A phenylalanine in a loop, with a tryptophan and several arginines elsewhere on the same site, marks the surface of a bacterial protein tyrosine phosphatase that this 66-residue helical minibinder is designed to meet. Every structure and every effect on binding described here comes from computation, not experiment.

Target sequence: MAPVPIHVPWVDGLEPFKVAVTPRPEGGARLPRVLAAMRAQGVEVVVSMLEPKEQEWLDLATQHAACVQAGIDYVSCPVQDRGVPRGVEHILPVARRLARELSAGRGVLFHCFAGIGRSPLMAACTLAVLGVAPLRALEAISRARGLPVPDTDEQRAFVLEFARGLTIYGGQ

Starting binder: NMTEEEAREWLARNLRYFGFDARLRGEPLDLDDMRDIFLRPARFEGLPEEVAERIFDEVVEEERRR

Backbone model:
């Protein structure tokens, strides 16, 4: 089987932060090769927004173990397709952890199913912790994806509300 | 759990998204792969397989006309 080429679509205009937003990786037998290719291109952290049923449906239930084998830190932050996280307080610790990874110069790849909704939301929230204006982050991600992001108005509103909450809670 | 209408909207939306992604990579959309993933029973819980197959074929044809 010929190797599956993968190009990590690093988002331009967010320097020095190395952020990529993509569709879900191919699961099953090809997953280790996909992850190895991501790692070789500088991805050190993978963030999945998929719910457990989606992980099973996509043959990604083994993604955590496969990431470990590829030398990639795996972060699971499940959110309903076309939905938003339960609340700012539920994702703030995750966003802060991911912000520290970006500050350390590590490449972070965010994915959901199509890379248009949940993962742009999470990436923009993470960048907001780093002081990147949420609309600037979303525009940069949209240019990289070739489509407007995030998928729904509710997701966009969540990003704006999350960023506003950072100024109230001290942006830590 | 999905109605036929919800399944059509989900398929149409995602065929467009993955079509854009394939175009960004300079590749044709792999419809066999999309069919395999979209028709898996876990994704279309509550729809008979033959109904899901019909919906997929119809949505693909509709997208080709656009």
């Amino acid at each position: 089987m010929a190797p599956v080429p993968i190009h990590v679509p690093w988002v331009d205009g967010l320097e020095p932060f190395k952020v990529a937003v993509t569709p879900r990786p191919e699961g099953g037998a090809r997953l280790p090769r996909v992850l190895a290719a991501m790692r070789a291109q500088g991805v050190e952290v993978v963030v999945s927004m998929l719910e457990p049923k989606e992980q099973e449906w996509l043959d990604l239930a083994t993604q955590h173990a496969a990431c470990v084998q590829a030398g990639i830190d795996y972060v699971s932050c499940p959110v309903q397709d076309r939905g938003v996280p339960r609340g700012v307080e539920h994702i703030l610790p995750v966003a802060r952890r991911l912000a520290r990874e970006l500050s350390a110069g590590r490449g972070v790849l965010f994915h959901c199913f199509a890379g248009i909704g949940r993962s742009p939301l999470m990436a923009a929230c993470t960048l907001a912790v780093l002081g990147v204006a949420p609309l600037r982050a979303l525009e940069a991600i949209s240019r990289a994806r070739g489509l407007p992001v995030p998928d729904t108005d509710e997701q966009r509103a969540f990003v704006l509300e999350f960023a506003r909450g950072l100024t109230i809670y001290g942006g830590q | 759990n999905m109605t036929e209408e919800e399944a059509r909207e989900w398929l149409a939306r995602n065929l467009r998204y993955f079509g854009f992604d394939a175009r960004l990579r300079g590749e044709p959309l792999d419809l066999d792969d999309m069919r395999d993933i979209f028709l898996r029973p876990a994704r279309f819980e509550g729809l008979p397989e033959e109904v899901a197959e019909r919906i997929f074929d119809e949505v693909v044809e509709e997208e080709r006309r656009r």

In the starting model, the binder's first helix lies across the target's Phe113, Ala114, Ile116 and Leu147, while its second reaches the target's Arg24, Trp57 and Leu58. Each variant edits the current lead, meaning the best binder so far, and is compared with it.

Does phenylalanine in place of Trp10 leave the target bound more firmly in the model? No, far less firmly, by prediction. The binder's Trp10, in the first helix, rests against the target's Phe113. Phenylalanine keeps an aromatic ring but offers less surface, which may matter here, although the variant has no reliable pose in which to check. The starting design remains the lead.

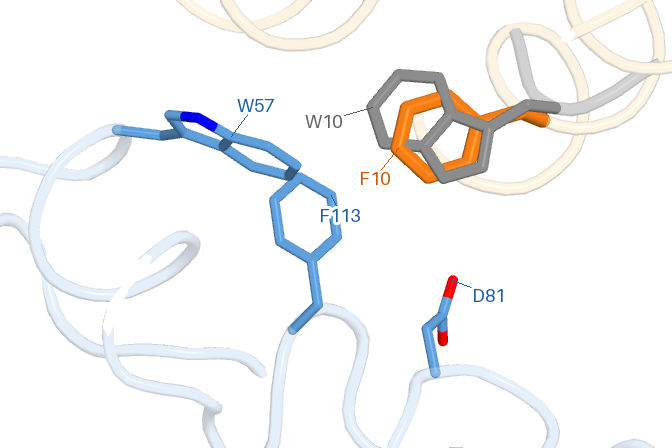
Phenylalanine in place of Trp10 near the target's Trp57, Asp81 and Phe113, with the old side chain gray, the new one orange and target residues blue. Only one of the repeated predictions is pictured each time, with dashes for its possible hydrogen bonds; the text counts only contacts that most of the models share.

Does aspartate in place of Glu45 weaken the predicted interaction? Yes, severely. From the second helix, the binder's Glu45 forms a salt bridge with the target's Lys53. Aspartate has the same charge but is one carbon shorter and makes no lasting contact, suggesting that it cannot reach. The edit is dropped.

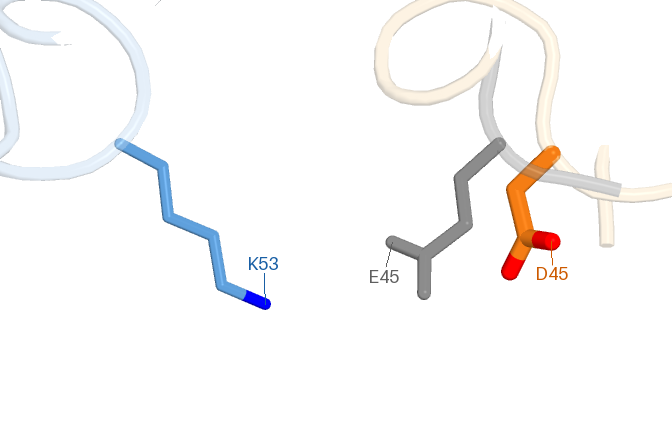
Aspartate in place of Glu45, with the target's Lys53.

What would you expect from methionine in place of Pro41 together with alanine in place of Glu49? Expect stronger binding, according to the model. The binder's Pro41, in the second helix, has no steady contact, whereas methionine lays its flexible, nonpolar chain against the target's Trp57. Position 49, in the third helix, stays off the target either way.

The binder's Phe20 also gains contact with the target's Gly146, while its Tyr17, Asp21 and Leu24 slip from the target's Leu147, Pro23 and Arg145, respectively. Covering Trp57 is a plausible source of the gain, but neither edit is tried alone. Both pass into the new lead.

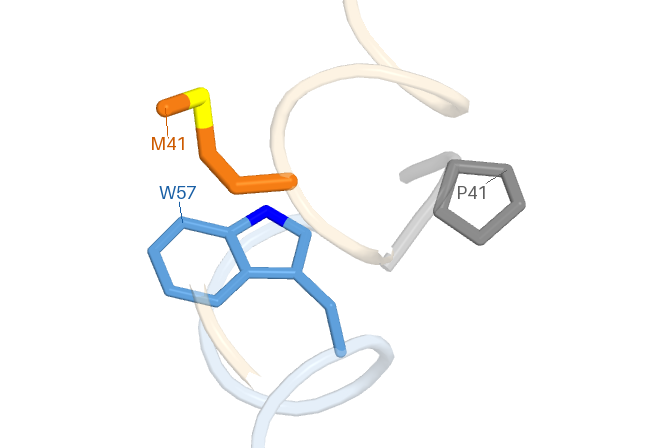
Methionine in place of Pro41 beside the target's Trp57, with the old binder laid onto the new pose.

With lysine in place of Glu9, glutamine in place of Asn14 and leucine in place of Met34, is the binder predicted to become less sticky toward the target? Yes, much less sticky. Binder positions 9 and 34 make no steady contact before or after, and Gln14 touches the target's Phe113 as asparagine does. However, the binder's Trp10 and Ile37 both lose the target's Trp57, hinting at a shift in how the helices sit. The lead is unchanged.

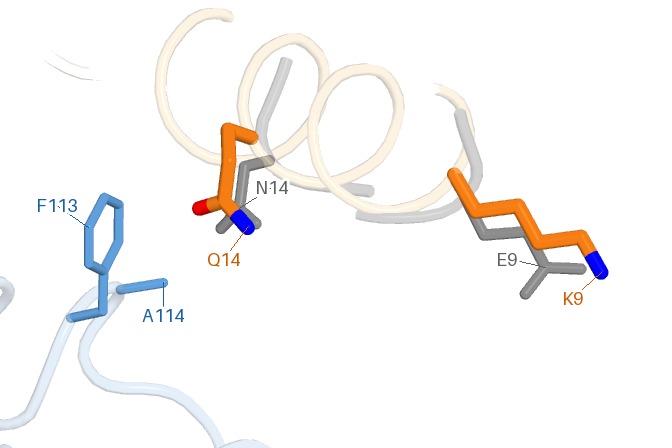
Glutamine in place of Asn14 and lysine in place of Glu9, with the target's Phe113 and Ala114.

In which direction do histidine in place of Arg13 and tyrosine in place of Leu24 push predicted binding? Steeply downward. Both sit in the binder's first helix, where Arg13 lies against the target's Arg82 despite their like charges, and Leu24 only grazes the target's Arg145. Arginines can stack their flat ends together, so removing the apparent repulsion might also remove useful packing. With no trustworthy pose, the blame cannot be divided, and neither edit is kept.

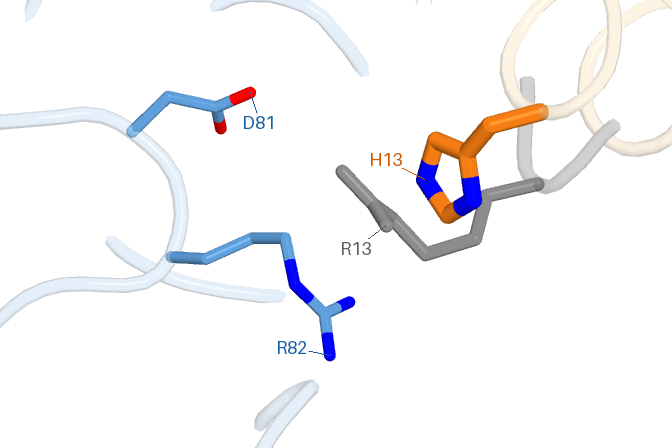
Histidine in place of Arg13, with the target's Asp81 and Arg82.

Do lysine in place of Tyr17 and phenylalanine in place of Ile37 leave modelled binding better or worse? Far worse. The binder's Tyr17 nestles against the target's Ala114 and Ile116 and hydrogen-bonds to its Asp151, while the binder's Ile37 fits among the target's Trp57, Leu58 and Phe113. Lysine could pair with an aspartate but lacks tyrosine's ring, and phenylalanine may be too bulky for isoleucine's space. These remain guesses, since no convincing pose emerges. Both edits are discarded.

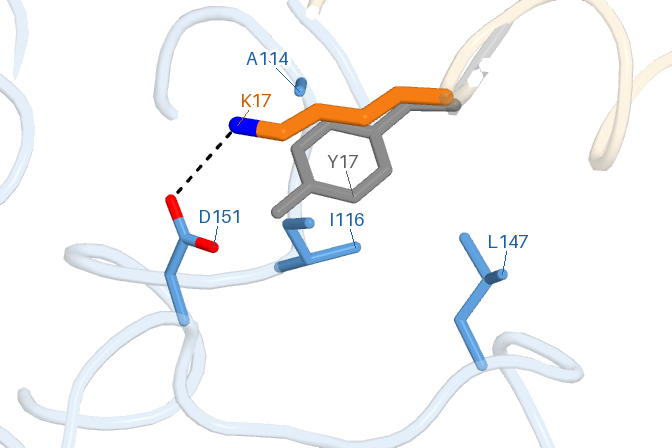
Lysine in place of Tyr17, with the target's Ala114, Ile116, Leu147 and Asp151.

Does glutamine in place of Asn14, on its own, give a firmer predicted hold than the current lead has? No, a much looser one. The side chain, in the first helix, still touches the target's Phe113, but the binder's Ile37 loses the target's Trp57 and Phe113, and its Phe20 loses the target's Gly146. One extra carbon seems to disturb the surrounding fit, and this edit could suffice to explain the earlier three-edit variant's decline. Asn14 stays.

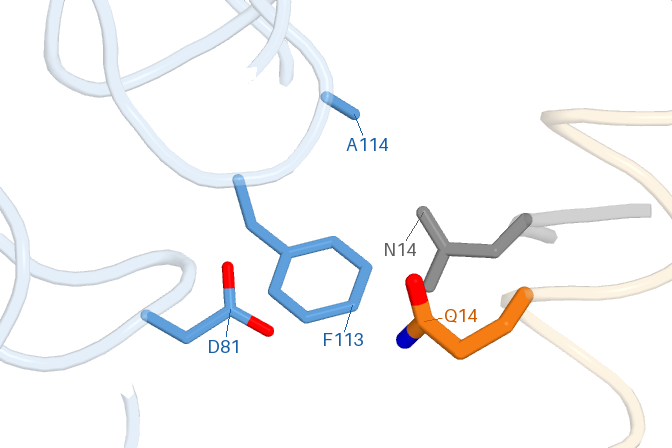
Glutamine in place of Asn14, with the target's Asp81, Phe113 and Ala114.

Does phenylalanine in place of Trp10 weaken the modelled interaction when it is made in the current lead? No, the interaction is essentially unaffected. Here either ring touches the target's Trp57 and Phe113. The same edit is costly in the starting design, so its effect depends on context, and perhaps Met41 now helps steady the binder against Trp57. With no gain, the lead keeps Trp10.

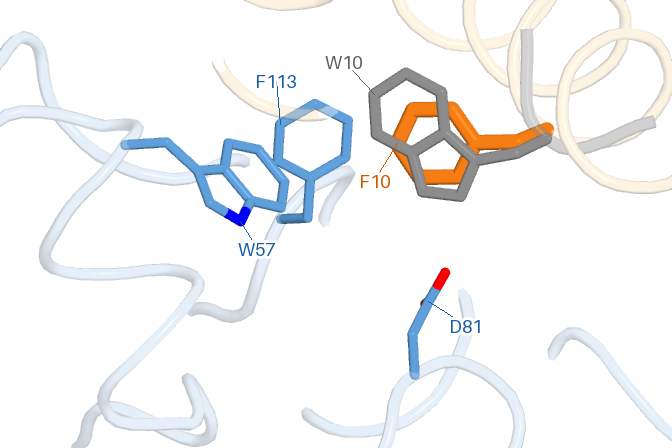
Phenylalanine in place of Trp10, with the target's Trp57, Asp81 and Phe113.

What would you expect from glutamine in place of Asn14, tyrosine in place of Phe44 and isoleucine in place of Leu47? Expect weaker binding, as computed. The binder's Phe44, in the second helix, leans on the target's Trp57, and tyrosine keeps that contact while adding the target's Glu56. Binder position 47, in a loop, makes no steady contact either way. Gln14 still meets the target's Phe113, but the binder's Ile37 comes off Trp57, as in every variant with this glutamine, making it the likeliest cause. None of these edits is retained.

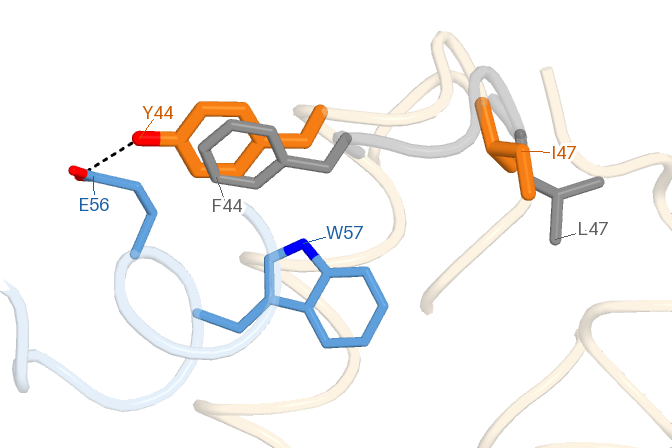
Tyrosine in place of Phe44 and isoleucine in place of Leu47, with the target's Glu56 and Trp57.

With tyrosine in place of Arg13, tyrosine in place of Asp33 and arginine in place of Ile37, does the modelled binder become less sticky? Yes, markedly so. The edits remove the binder's arginine beside the target's Arg82 and the second-helix acid that pairs with the target's Arg24. They also put a charge where Ile37 meets the target's nonpolar Trp57, Leu58 and Phe113. Any of these could hurt, and the pose is too uncertain to say which does. The lead stands.

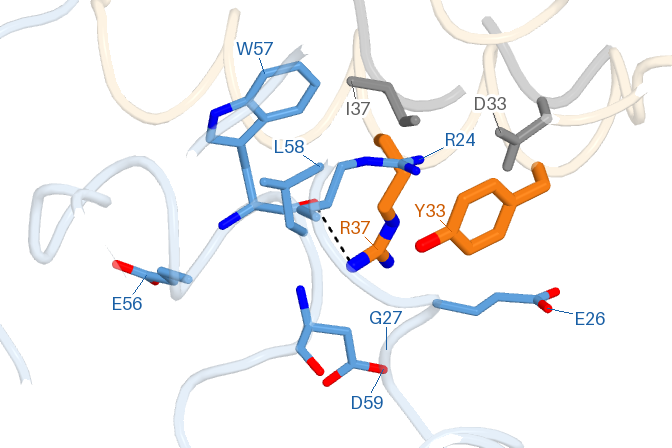
Arginine in place of Ile37 and tyrosine in place of Asp33, with target residues including Arg24, Trp57 and Leu58.

Which way does computed binding move with arginine in place of Trp10, tryptophan in place of Arg13 and leucine in place of Met41? Sharply downward. In the lead, the binder's Trp10 and Met41 both cover the target's Trp57, and its Arg13 meets the target's Arg82. Exchanging the tryptophan and arginine preserves the helix's composition but presumably offers each to an unsuitable partner. No dependable pose results, leucine's own effect is unknown, and the variant is set aside.

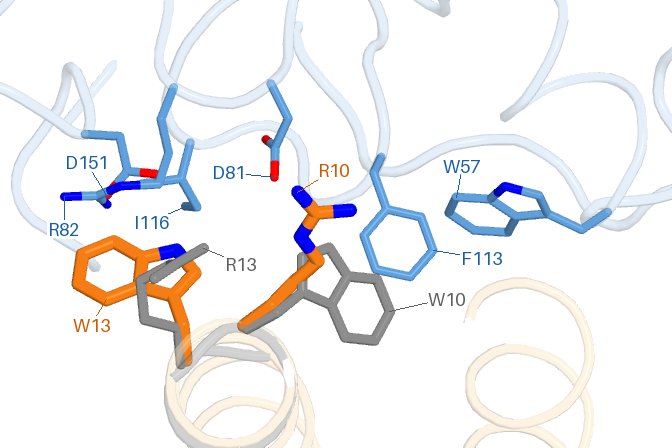
Tryptophan in place of Arg13 and arginine in place of Trp10, laid onto the earlier design's pose, with target residues including Trp57, Arg82 and Phe113.

Is predicted binding better or worse with glutamate in place of Asp33, lysine in place of Met41 and aspartate in place of Glu45? Better. All lie in the binder's second helix. Glu33 preserves the salt bridge to the target's Arg24, though it comes near the target's similarly charged Glu26. Lys41 still lies against the target's Trp57, where its carbon chain could pack and its positive tip could be attracted to the ring.

Asp45 again gives up the bridge to the target's Lys53, so that bridge is dispensable in this combination, despite the large drop when the edit is made alone in the starting design. The contacts do not single out a source of the gain. All three edits enter the new lead.

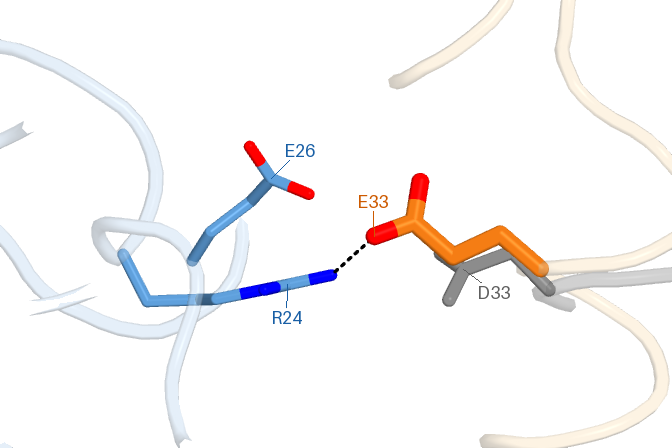
Glutamate in place of Asp33, with the target's Arg24 and Glu26.

Do tryptophan in place of Asp21 and tryptophan in place of Lys41 leave the target bound more firmly in the model? No, it is predicted to be held less firmly. In the first helix, the binder's Trp21 trades a salt bridge with the target's Arg145 for contact with its Pro9, Thr22 and Pro23. The binder's Trp41 remains against the target's Trp57. The binder's Arg40 gains a salt bridge to the target's Asp59, but its Ile37 and Phe44 lose the target's Leu58 and Lys53, respectively. The added bulk apparently does not repay the losses, and both edits are dropped.

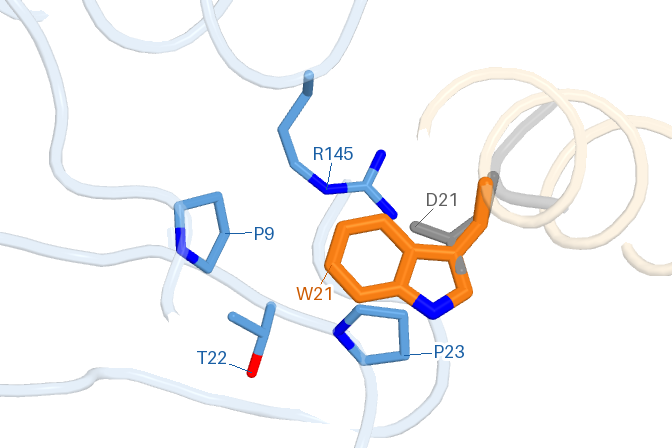
Tryptophan in place of Asp21, with the target's Pro9, Thr22, Pro23 and Arg145.

Does arginine in place of Trp10, with no other edit, weaken the predicted interaction? Yes, greatly. The ring touching the target's Trp57 and Phe113 gives way to a flexible, charged chain, and the model finds no credible arrangement. Since phenylalanine can serve here in at least one setting, the position seems to favor a nonpolar ring. Trp10 is retained.

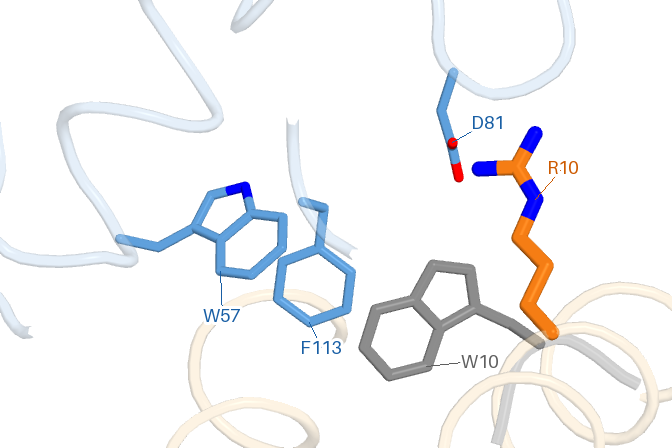
Arginine in place of Trp10, with the target's Trp57, Asp81 and Phe113.

What would you expect from phenylalanine in place of Arg13, alanine in place of Glu33 and asparagine in place of Asp45? Expect much weaker binding, on the model's evidence. The binder loses the arginine that meets the target's Arg82 and the acid that pairs with the target's Arg24, while its Asp45 has no steady contact to lose. The pose is unreliable, as it is whenever Arg13 is replaced, though that replacement is never tried alone. The lead carries on unchanged.

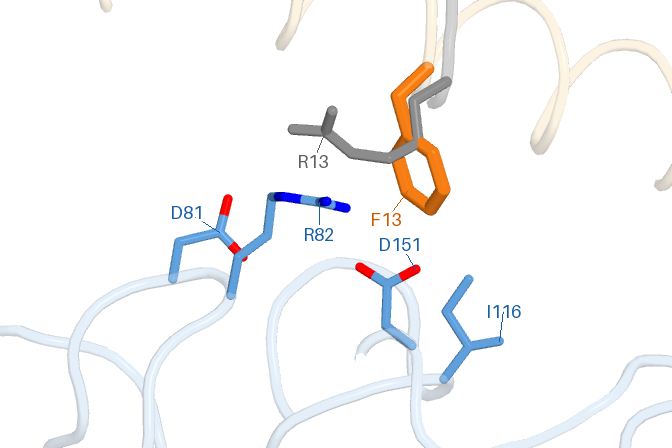
Phenylalanine in place of Arg13, with the target's Asp81, Arg82, Ile116 and Asp151.

With valine in place of Phe20, is the binder predicted to become less sticky? No, it becomes stickier. In the current lead, this first-helix phenylalanine touches the target's Leu147, whereas valine touches both Leu147 and the adjacent Gly146. A compact, branched side chain may sit more snugly against this loop than a large ring does. The gain belongs to this single edit, and the variant becomes the lead.

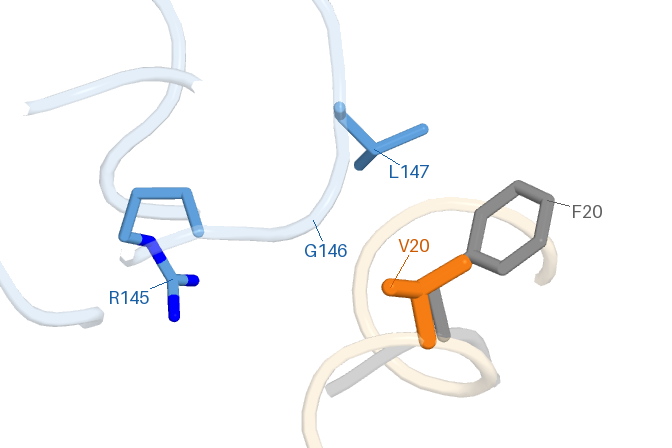
Valine in place of Phe20, with the target's Arg145, Gly146 and Leu147.

In which direction do methionine in place of Trp10, alanine in place of Phe18 and asparagine in place of Phe44 push modelled binding? Downward. The binder's Met10 loses the target's Trp57 and Phe113, and its Ala18, also in the first helix, no longer reaches the target's Pro23, Phe113 or Ala114. The binder's Asn44 keeps the target's Trp57 but loses its Glu56. Removing these rings probably leaves too little nonpolar surface in contact, though their separate shares are unknown. The edits are not kept.

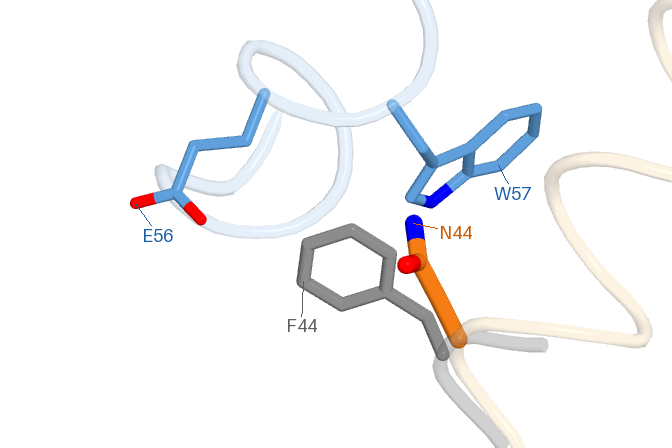
Asparagine in place of Phe44, with the target's Glu56 and Trp57.

The best design overall carries Val20, Glu33, Lys41, Asp45 and Ala49. It is predicted to bind far better than the starting design, and its interface is modelled with confidence.

Final binder: NMTEEEAREWLARNLRYFGVDARLRGEPLDLDEMRDIFLRKARFDGLPAEVAERIFDEVVEEERRR

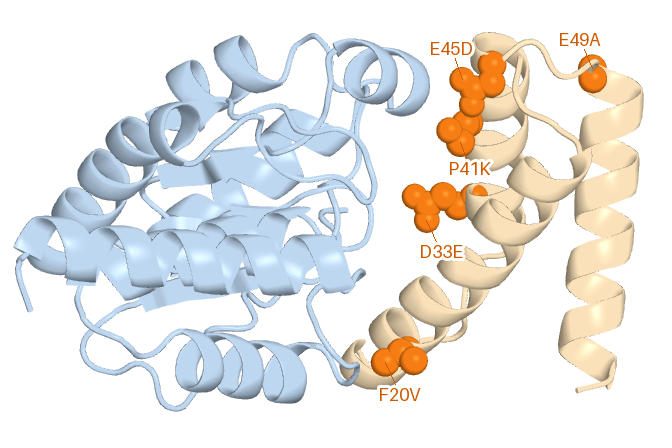
The whole final complex, with the target pale blue, the binder pale orange and side chains that differ from the start shown as orange spheres.

The predictions favor a binder that closely covers the target's Phe113 and Trp57. In the best design that means aromatic rings at binder positions 10, 18 and 44, a short asparagine at 14, isoleucine at 37 and a long, flexible side chain at 41, with the binder's Arg40 hydrogen-bonding to the backbone of Trp57. A compact valine at binder position 20 suits the target's Gly146 and Leu147.

The favored designs also keep the binder's Tyr17 hydrogen-bonded to the target's Asp151, its Arg13 against the target's Arg82, and acids at binder positions 21 and 33 facing the target's Arg145 and Arg24. These preferences, like those at 18, 37, 41 and 44, rest on combined edits and are less certain.

The predictions most clearly disfavor arginine at binder position 10 and glutamine at 14, and they give no reason to add bulk merely to gain contacts. Even conservative edits, such as phenylalanine at 10 or aspartate at 45, need judging within the binder that carries them.